# Designing a nanobody against a Halomonas DUF4325 protein

The target is a DUF4325 domain-containing protein from Halomonas.

Target sequence: MTKTLKYKGSLANRNTAAQERHQIEELAYKGEQVVLDYSEVSSLSGSYADELFGVFTQRHGAQALKSTLKVKGASQAVAHAIGQAIQQRMKAHAA

Starting nanobody, numbered sequentially along the chain: QVQLQESGGGLVQAGGSLRLSCAASGSTVSTNNMGWYRQAPGKQRELLASINSVGRIDYADSVKDRFTISRDNAKNTVYLQINSLKPEDTAVYYCNSIPDYFGPPGDPYWGQGTQVTVSS

The predicted pose of the binder on its target:
């Protein structure tokens, strides 16, 4: 099953990102895929991107991230921040 | 393998116009996050315009009145119309693609660039 979550505005709060990551991890454990609809997101902070996407990658690996998560509608700036967060944690990952 | 080929650059007098093209293979422009950048010598690469899979278009404030991004899905090509050119627009213009259709945003793919030179 695929669950779509829609977001709007500025995403900057690290604690909110951690809560969202927890929800995504629970959905992934149940075998669900998650689409994050960022089409109305105006900005995404590096700390939010790191906590949600970076930490997910460090905890579960890049393949689990790719099989679990799709980001829809992000601006170039937001897409870049997400990619950077993933890459930085992949460099730190022991595998 | 994704390949991006920019074209349409050249030497043009101030006040003139060019249409830059970015032809893609190995990926689909309508399902990726596509962007146009430029880099002048000694300066950092600068985002000018982008168009993504849901049709969201963004422009840098410095160019929004003069530049227009568009795409032709049948030709798998993204365009940048650059009007009212000034000598300070002289740079190498790059297209990029951030693959984000089948997962989270990945590493960007870059073209080799096309030179735009604006003479006074």
């Amino acid at each position: 099953m695929t669950k779509t979550l829609k977001y709007k505005g500025s995403l900057a709060n690290r604690n909110t990102a951690a809560q969202e990551r927890h929800q995504i991890e629970e959905l992934a454990y149940k075998g669900e895929q998650v689409v994050l609809d960022y089409s109305e997101v105006s900005s995404l902070s590096g700390s939010y991107a790191d906590e949600l996407f970076g930490v997910f990658t460090q905890r579960h690996g890049a393949q689990a991230l790719k099989s679990t998560l799709k980001v829809k509608g992000a601006s170039q700036a937001v897409a870049h921040a997400i990619g950077q967060a993933i890459q930085q944690r992949m460099k730190a990952h022991a595998a | 393998q994704v390949q991006l080929q920019e074209s349409g650059g050249g030497l043009v007098q101030a006040g003139g116009s060019l249409r830059l093209s970015c032809a893609a293979s190995g990926s689909t422009v309508s399902t990726n996050n596509m962007g146009w950048y430029r880099q002048a010598p000694g300066k950092q690469r600068e985002l000018l315009a982008s168009i993504n899979s849901v049709g969201r278009i963004d422009y840098a404030d410095s160019v929004k009145d003069r530049f227009t991004i568009s795409r032709d899905n049948a030709k798998n090509t993204v365009y940048l119309q650059i009007n009212s050119l000034k000598p300070e627009d002289t740079a190498v213009y790059y297209c990029n693609s951030i693959p984000d259709y089948f997962g989270p945003p990945g590493d960007p793919y870059w073209g080799q660039g096309t030179q735009v030179t604006v003479s006074s």

Every structure and outcome here reflects how a computational model sees the interface, and none is a laboratory measurement.

## 1. D58N

How is binding affected by D58N, in the binder's CDR2?

Result: Negatively, in the prediction. D58 only grazes target S75, yet with asparagine the model cannot place the nanobody reliably. The mutation removes a negative charge while keeping a similar shape, and so faint a contact does not explain the loss.

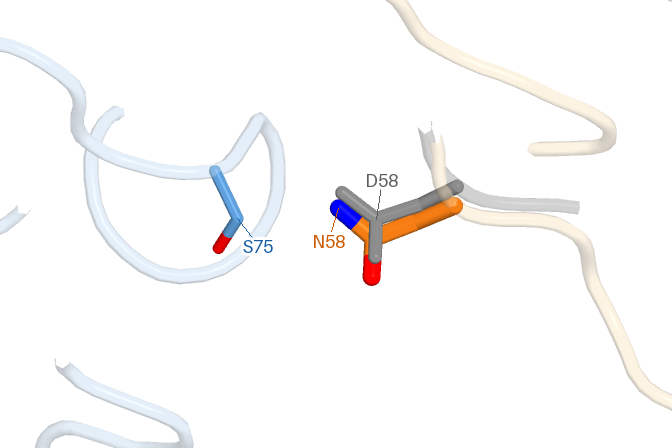
D58N beside target S75, with the old side chain gray, the new one orange and the target blue. Throughout, dashed lines are the polar contacts of just the one model drawn; the discussion ignores those that don't recur across predictions.

## 2. R56M, D58P, I98T, P105T

Is the variant with R56M, D58P, I98T and P105T worth pursuing for binding?

Result: No, it is predicted to bind far worse, with no dependable placement. Methionine cannot reproduce R56's hydrogen bond to the target's V41 backbone. In CDR3, polar threonines replace I98, which rests against target Q76 and A79, and P105, which meets target V71, A79 and I82. Any of these, or the rigid proline at 58, could be responsible.

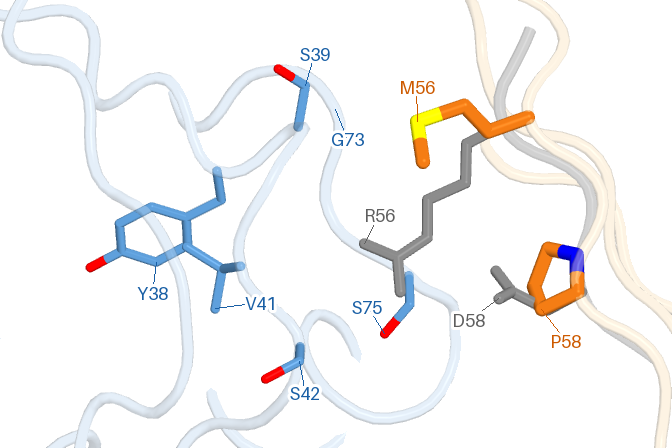
R56M and D58P overlaid on the earlier pose, near target S39, V41 and S75.

## 3. N96V, I98V, Y101R, P105I

Do N96V, I98V, Y101R and P105I make the nanobody bind better?

Result: No, modelled binding is far worse, and the pose becomes uncertain. Valine cannot make N96's hydrogen bond to target Q76, and Y101R puts a positive charge near target K70. Both are plausible costs, though neither is separated from the changes at 98 and 105.

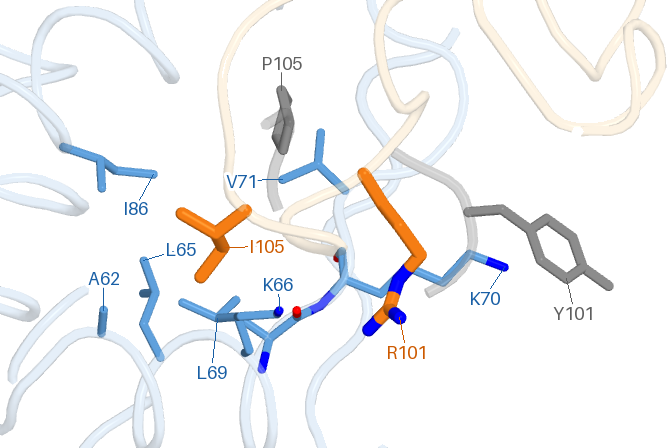
P105I and Y101R on the earlier pose, with target L65, K70, V71 and I86.

## 4. Y101L, G103R

How is binding affected by Y101L and G103R in CDR3?

Result: Positively, the model predicts, and this variant replaces the starting design as the running best. Y101 offers a backbone hydrogen bond to target K70, whereas L101 lies against target K70 and K72, whose long aliphatic stems suit leucine. Where G103 only skims the surface, R103 hydrogen-bonds to the target's K66 backbone and leans on K66 and K70, despite the like charge of K70.

Binder D100 and F102 also gain backbone-to-backbone hydrogen bonds with target G73 and V71, while binder N52 loses its hold on target G73 and A74. The new backbone pairing may outweigh that loss.

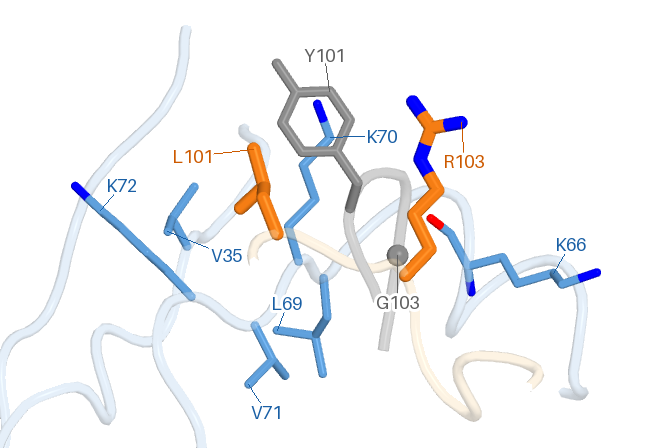
G103R and Y101L among target V35, K66, K70 and K72.

## 5. G35N, F102P

Is the variant with G35N and F102P worth pursuing?

Result: No, expected binding falls sharply, and no clear complex emerges. Binder F102 pairs with the backbone of target V71 and contacts target V71 and A79. Proline lacks both its backbone NH and its aromatic ring. Asparagine at CDR1 position 35 may also crowd target Q76.

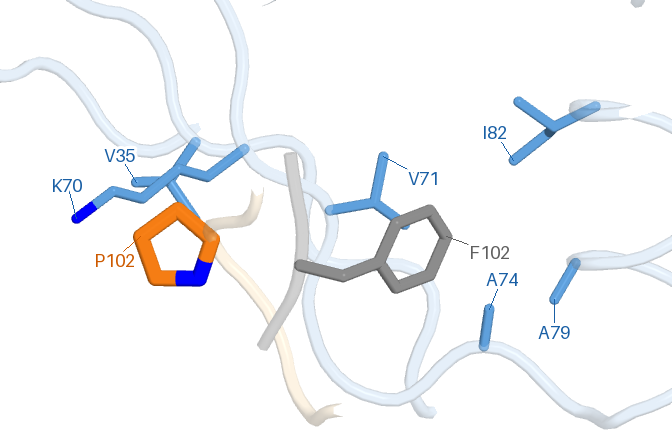
F102P on the earlier pose, near target V71, A74 and A79.

## 6. S50T, R56Q, P104V, P105W

Do S50T, R56Q, P104V and P105W improve binding?

Result: No, predicted binding is much weaker, without a settled pose. In the running best, P104 nestles among target F53, L65, L69 and V71, and P105 meets target I86. Replacing both prolines adds bulk and may reshape the loop. The CDR2 mutations could also disturb S50's contact with target Q76 and R56's hydrogen bond to the target's S39 backbone.

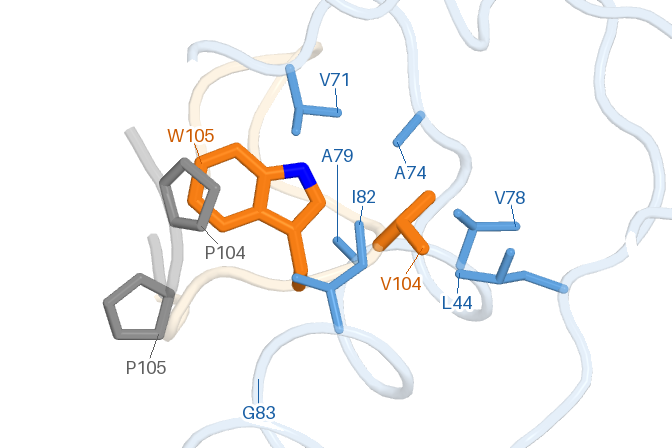
P104V and P105W on the earlier pose, near target V71, A79 and I82.

## 7. G106I

What does G106I do to binding?

Result: It improves predicted binding and joins the running best. Glycine at this CDR3 position makes no lasting contact, while isoleucine just brushes target A79, and binder R103 stops leaning on target K66. These contacts hardly explain the gain; replacing a flexible glycine may steady the loop.

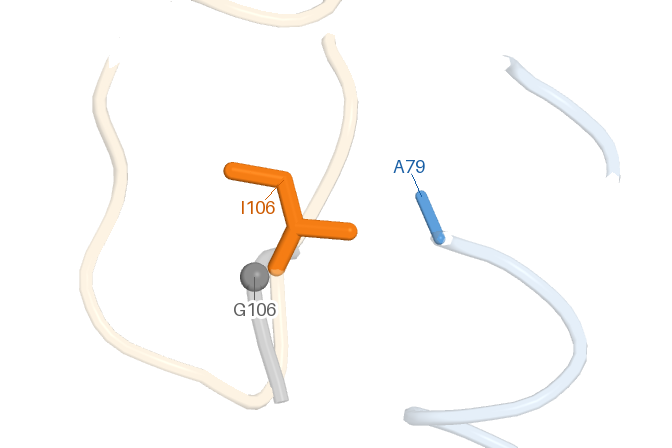
G106I beside target A79.

## 8. R56E, I98H

Is the variant with R56E and I98H worth pursuing?

Result: No, computed binding is far worse, and the placement is unreliable. R56 has no persistent contact by now, whereas I98 sits against target Q76. A polar histidine ring may fit poorly there, although the charge reversal at 56 could also matter.

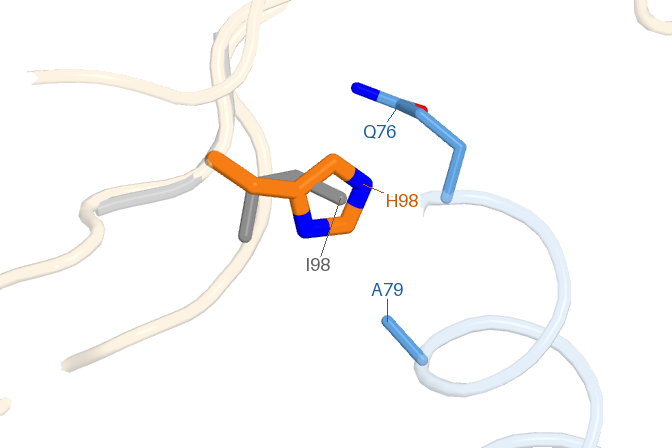
I98H on the earlier pose, beside target Q76 and A79.

## 9. G35Q

Does G35Q make the nanobody bind better?

Result: No, it is predicted to bind far worse, with no convincing pose. Binder G35 lies just within reach of target Q76. Both amides tried here accompany large losses, and this one acts alone, suggesting that glycine leaves room that Q76 needs.

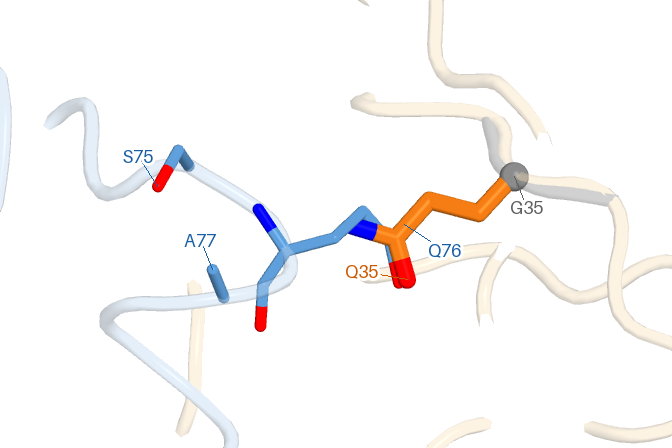
G35Q on the earlier pose, facing target S75, Q76 and A77.

## 10. I98V

How is binding affected by I98V alone?

Result: Negatively, according to the model. Isoleucine rests against target Q76, but valine, one carbon smaller, scarcely reaches it. Both are hydrophobic and beta-branched, so reach is the likely difference.

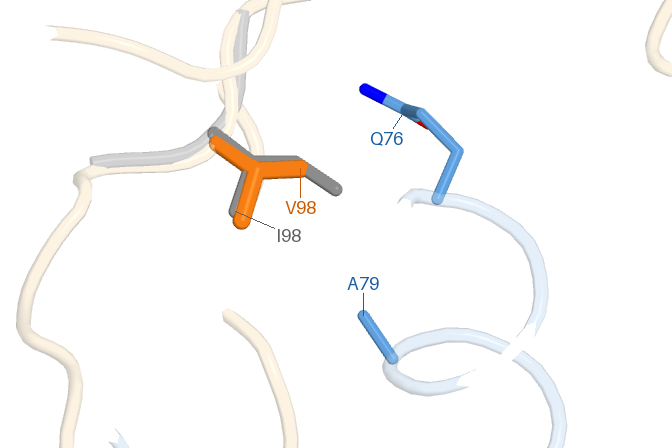
I98V beside target Q76 and A79.

## 11. D100N, F102P, P104A, I106P

Is the variant with D100N, F102P, P104A and I106P worth pursuing?

Result: No, modelled binding drops steeply, and the complex is poorly defined. Proline again interrupts the stretch that pairs with the target's V71 and G73 backbone, while alanine offers less surface to target F53, L65, L69 and V71. F102P is a repeat suspect, but has not been tested alone.

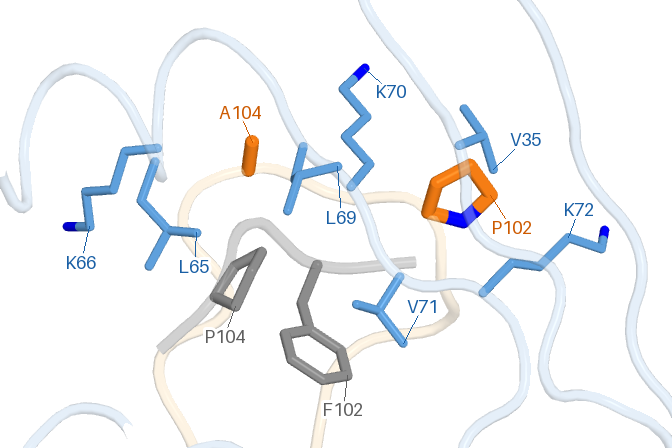
P104A and F102P on the earlier pose, near target L65, L69 and V71.

## 12. I98L, D100E, F102Y, P105L

Do I98L, D100E, F102Y and P105L strengthen binding?

Result: Yes, predicted binding goes up, and all four enter the running best. P105 contacts only target I86, whereas L105 reaches A62, L65, K66, I86 and M90, a largely hydrophobic helical surface suited to leucine. L98 touches target A79 as well as Q76, and E100 and Y102 preserve the backbone pairing.

Elsewhere, binder Y37, L47 and P104 gain contacts with target H80, A77 and I82, respectively. Binder N33 loses hydrogen bonds to target A74 and Q76, and Y37 loses its packing against Q76. L105 shows the clearest change, but the credit belongs to the group.

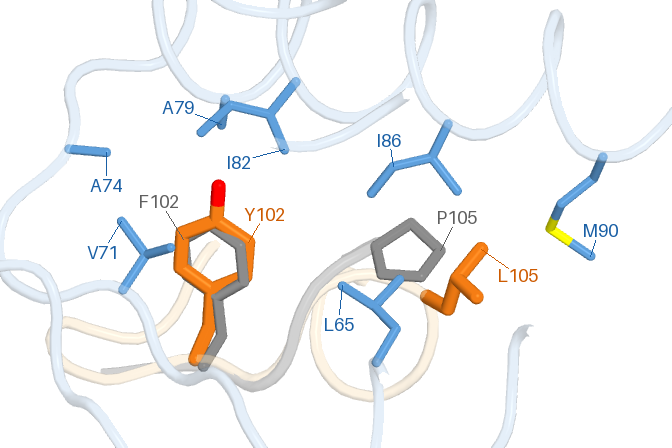
F102Y and P105L with target L65, V71, A79, I86 and M90.

## 13. T28N

How is binding affected by T28N?

Result: It isn't, really: the prediction stays about the same, and the running best keeps threonine. Neither residue at this CDR1 position makes lasting contact with the target.

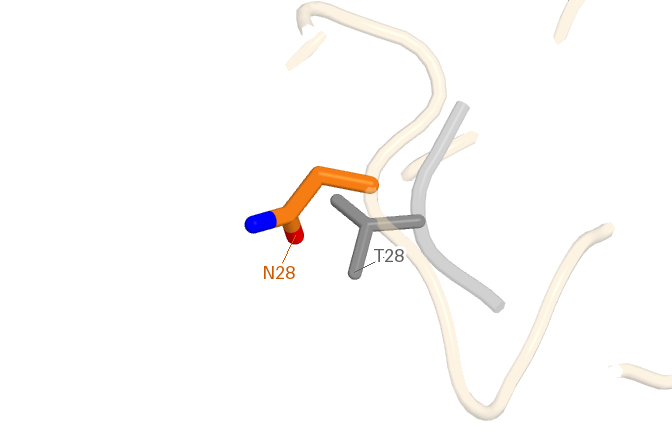
T28N, with no target residue near enough to draw.

## 14. S50H, R103F

Is the variant with S50H and R103F worth pursuing?

Result: No, it is expected to bind far worse, and its position is unresolved. The small binder S50 sits against target Q76, where histidine may be too bulky. R103F also trades a flexible side chain lying along target K70 for a rigid ring, so the cause is ambiguous.

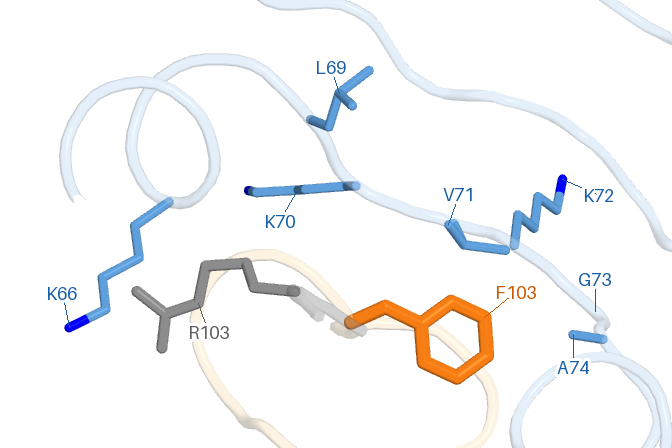
R103F on the earlier pose, near target K66, K70 and K72.

## 15. P104L, I106V

Do P104L and I106V make the nanobody bind better?

Result: No, computed binding is worse. P104 contacts target V71 and I82, while leucine spreads across target F53, L65, L69, V71 and I86. Meanwhile, valine loses I106's contact with target K66. That loss, or the loss of proline's rigidity, may outweigh the broader hydrophobic contact.

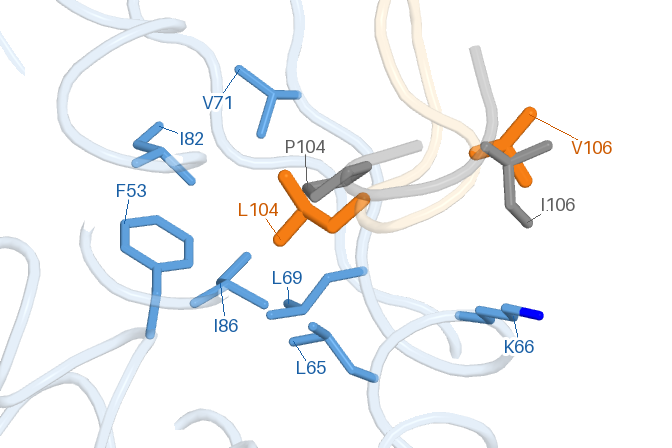
P104L and I106V among target F53, L65, K66, V71 and I82.

## 16. D107E

What does D107E do to binding?

Result: It raises predicted binding and is carried into the running best. Neither acidic residue holds a contact with the target, but binder N33 regains its side-chain hydrogen bond to target Q76. The benefit may be indirect, since local contacts do not explain it.

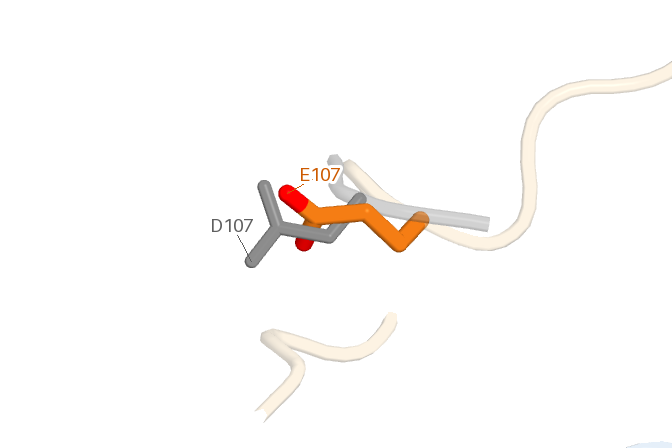
D107E, with no target residue close enough to show.

## 17. L98G

Is the L98G variant worth pursuing for binding?

Result: No, predicted binding is far weaker, with no trustworthy pose. Glycine removes the side chain resting against target A79 and loosens the backbone. Together with I98V, this suggests that position 98 needs a sizeable aliphatic side chain.

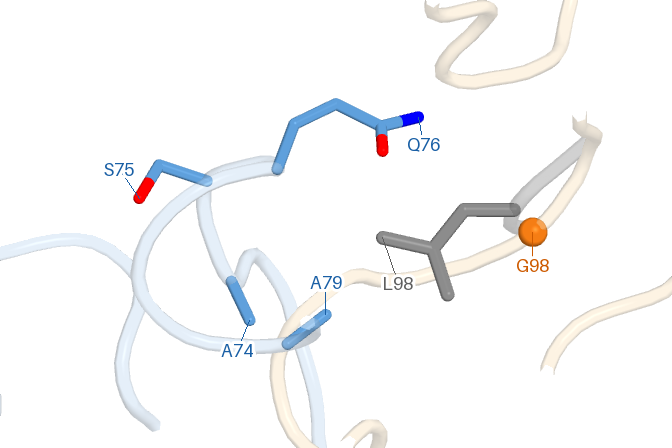
L98G on the earlier pose, near target Q76 and A79.

## 18. N96Q, E100T, Y102F, L105I

Do N96Q, E100T, Y102F and L105I improve binding?

Result: No, modelled binding is far worse, and the arrangement is uncertain. Glutamine lengthens the side chain that hydrogen-bonds to target Q76. Threonine adds beta-branching where the backbone pairs with target G73, and isoleucine does so against the target's L65, I86 and M90 patch. Phenylalanine at 102 appears in earlier running bests, making it a less likely culprit.

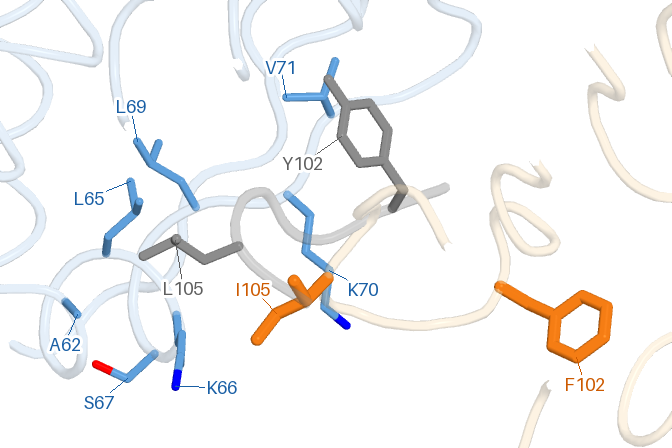
Y102F and L105I on the earlier pose, near target A62, L65, K66 and V71.

## 19. L101S, P104R, L105S, I106F

How is binding affected by L101S, P104R, L105S and I106F?

Result: Very negatively, in the prediction. S101 retains only a trace of L101's contact with target V35, K70 and K72, while R104 and S105 disengage. The pose shifts, and F106 takes over the patch that L105 held. Binder Y37 and R45 lose their contacts with target H80, and L47 its contact with target A77. Refilling the patch apparently cannot compensate, even with new contacts from binder N33 to target A74 and L98 to target Q76.

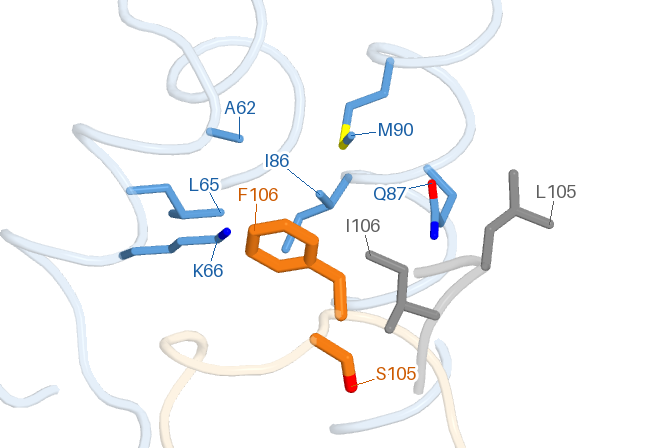
I106F and L105S, with the old binder overlaid on the new pose, near target L65, I86 and M90.

## The resulting design

The overall best is variant 16, predicted to bind far better than the start and modelled with a confident interface. It carries I98L, D100E, Y101L, F102Y, G103R, P105L, G106I and D107E, all in CDR3.

Final sequence: QVQLQESGGGLVQAGGSLRLSCAASGSTVSTNNMGWYRQAPGKQRELLASINSVGRIDYADSVKDRFTISRDNAKNTVYLQINSLKPEDTAVYYCNSLPELYRPLIEPYWGQGTQVTVSS

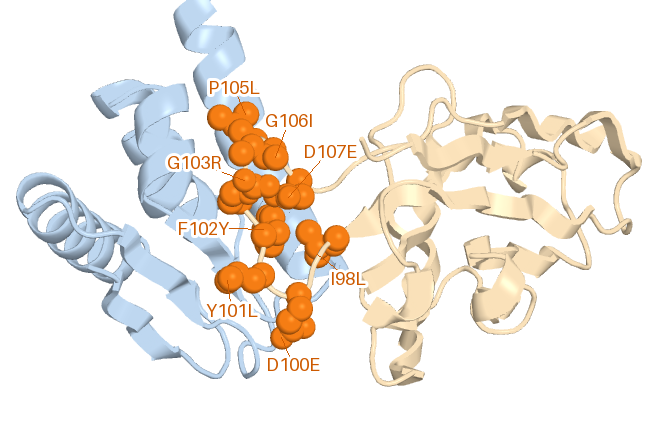
The final complex, with the target pale blue, the binder pale orange and the mutated side chains as orange spheres.

## What this target wants

The predictions favor a roomy, polar site for target Q76. Binder N33, Y37 and N96 supply hydrogen bonds, L47 lies alongside, and G35 and S50 stay small. Nearby, framework Y37 and R45 hold target H80, and position 98 does best with leucine or isoleucine.

Along target K70 to G73, they favor backbone pairing through binder 100 and 102, with leucine at 101 and arginine at 103 against the lysines, and an aromatic ring at 102 against target V71 and A79. On the target's helices, the preferred combination is proline at 104, leucine at 105 and isoleucine at 106. Glutamate at 107 helps without direct contact.

The clearest things to avoid, by these predictions, are enlarging binder G35 and shrinking residue 98. Proline at 102, polar residues at 104 and 105, and replacements of S50 or N96 also look unfavorable, though that evidence comes only from combined mutations.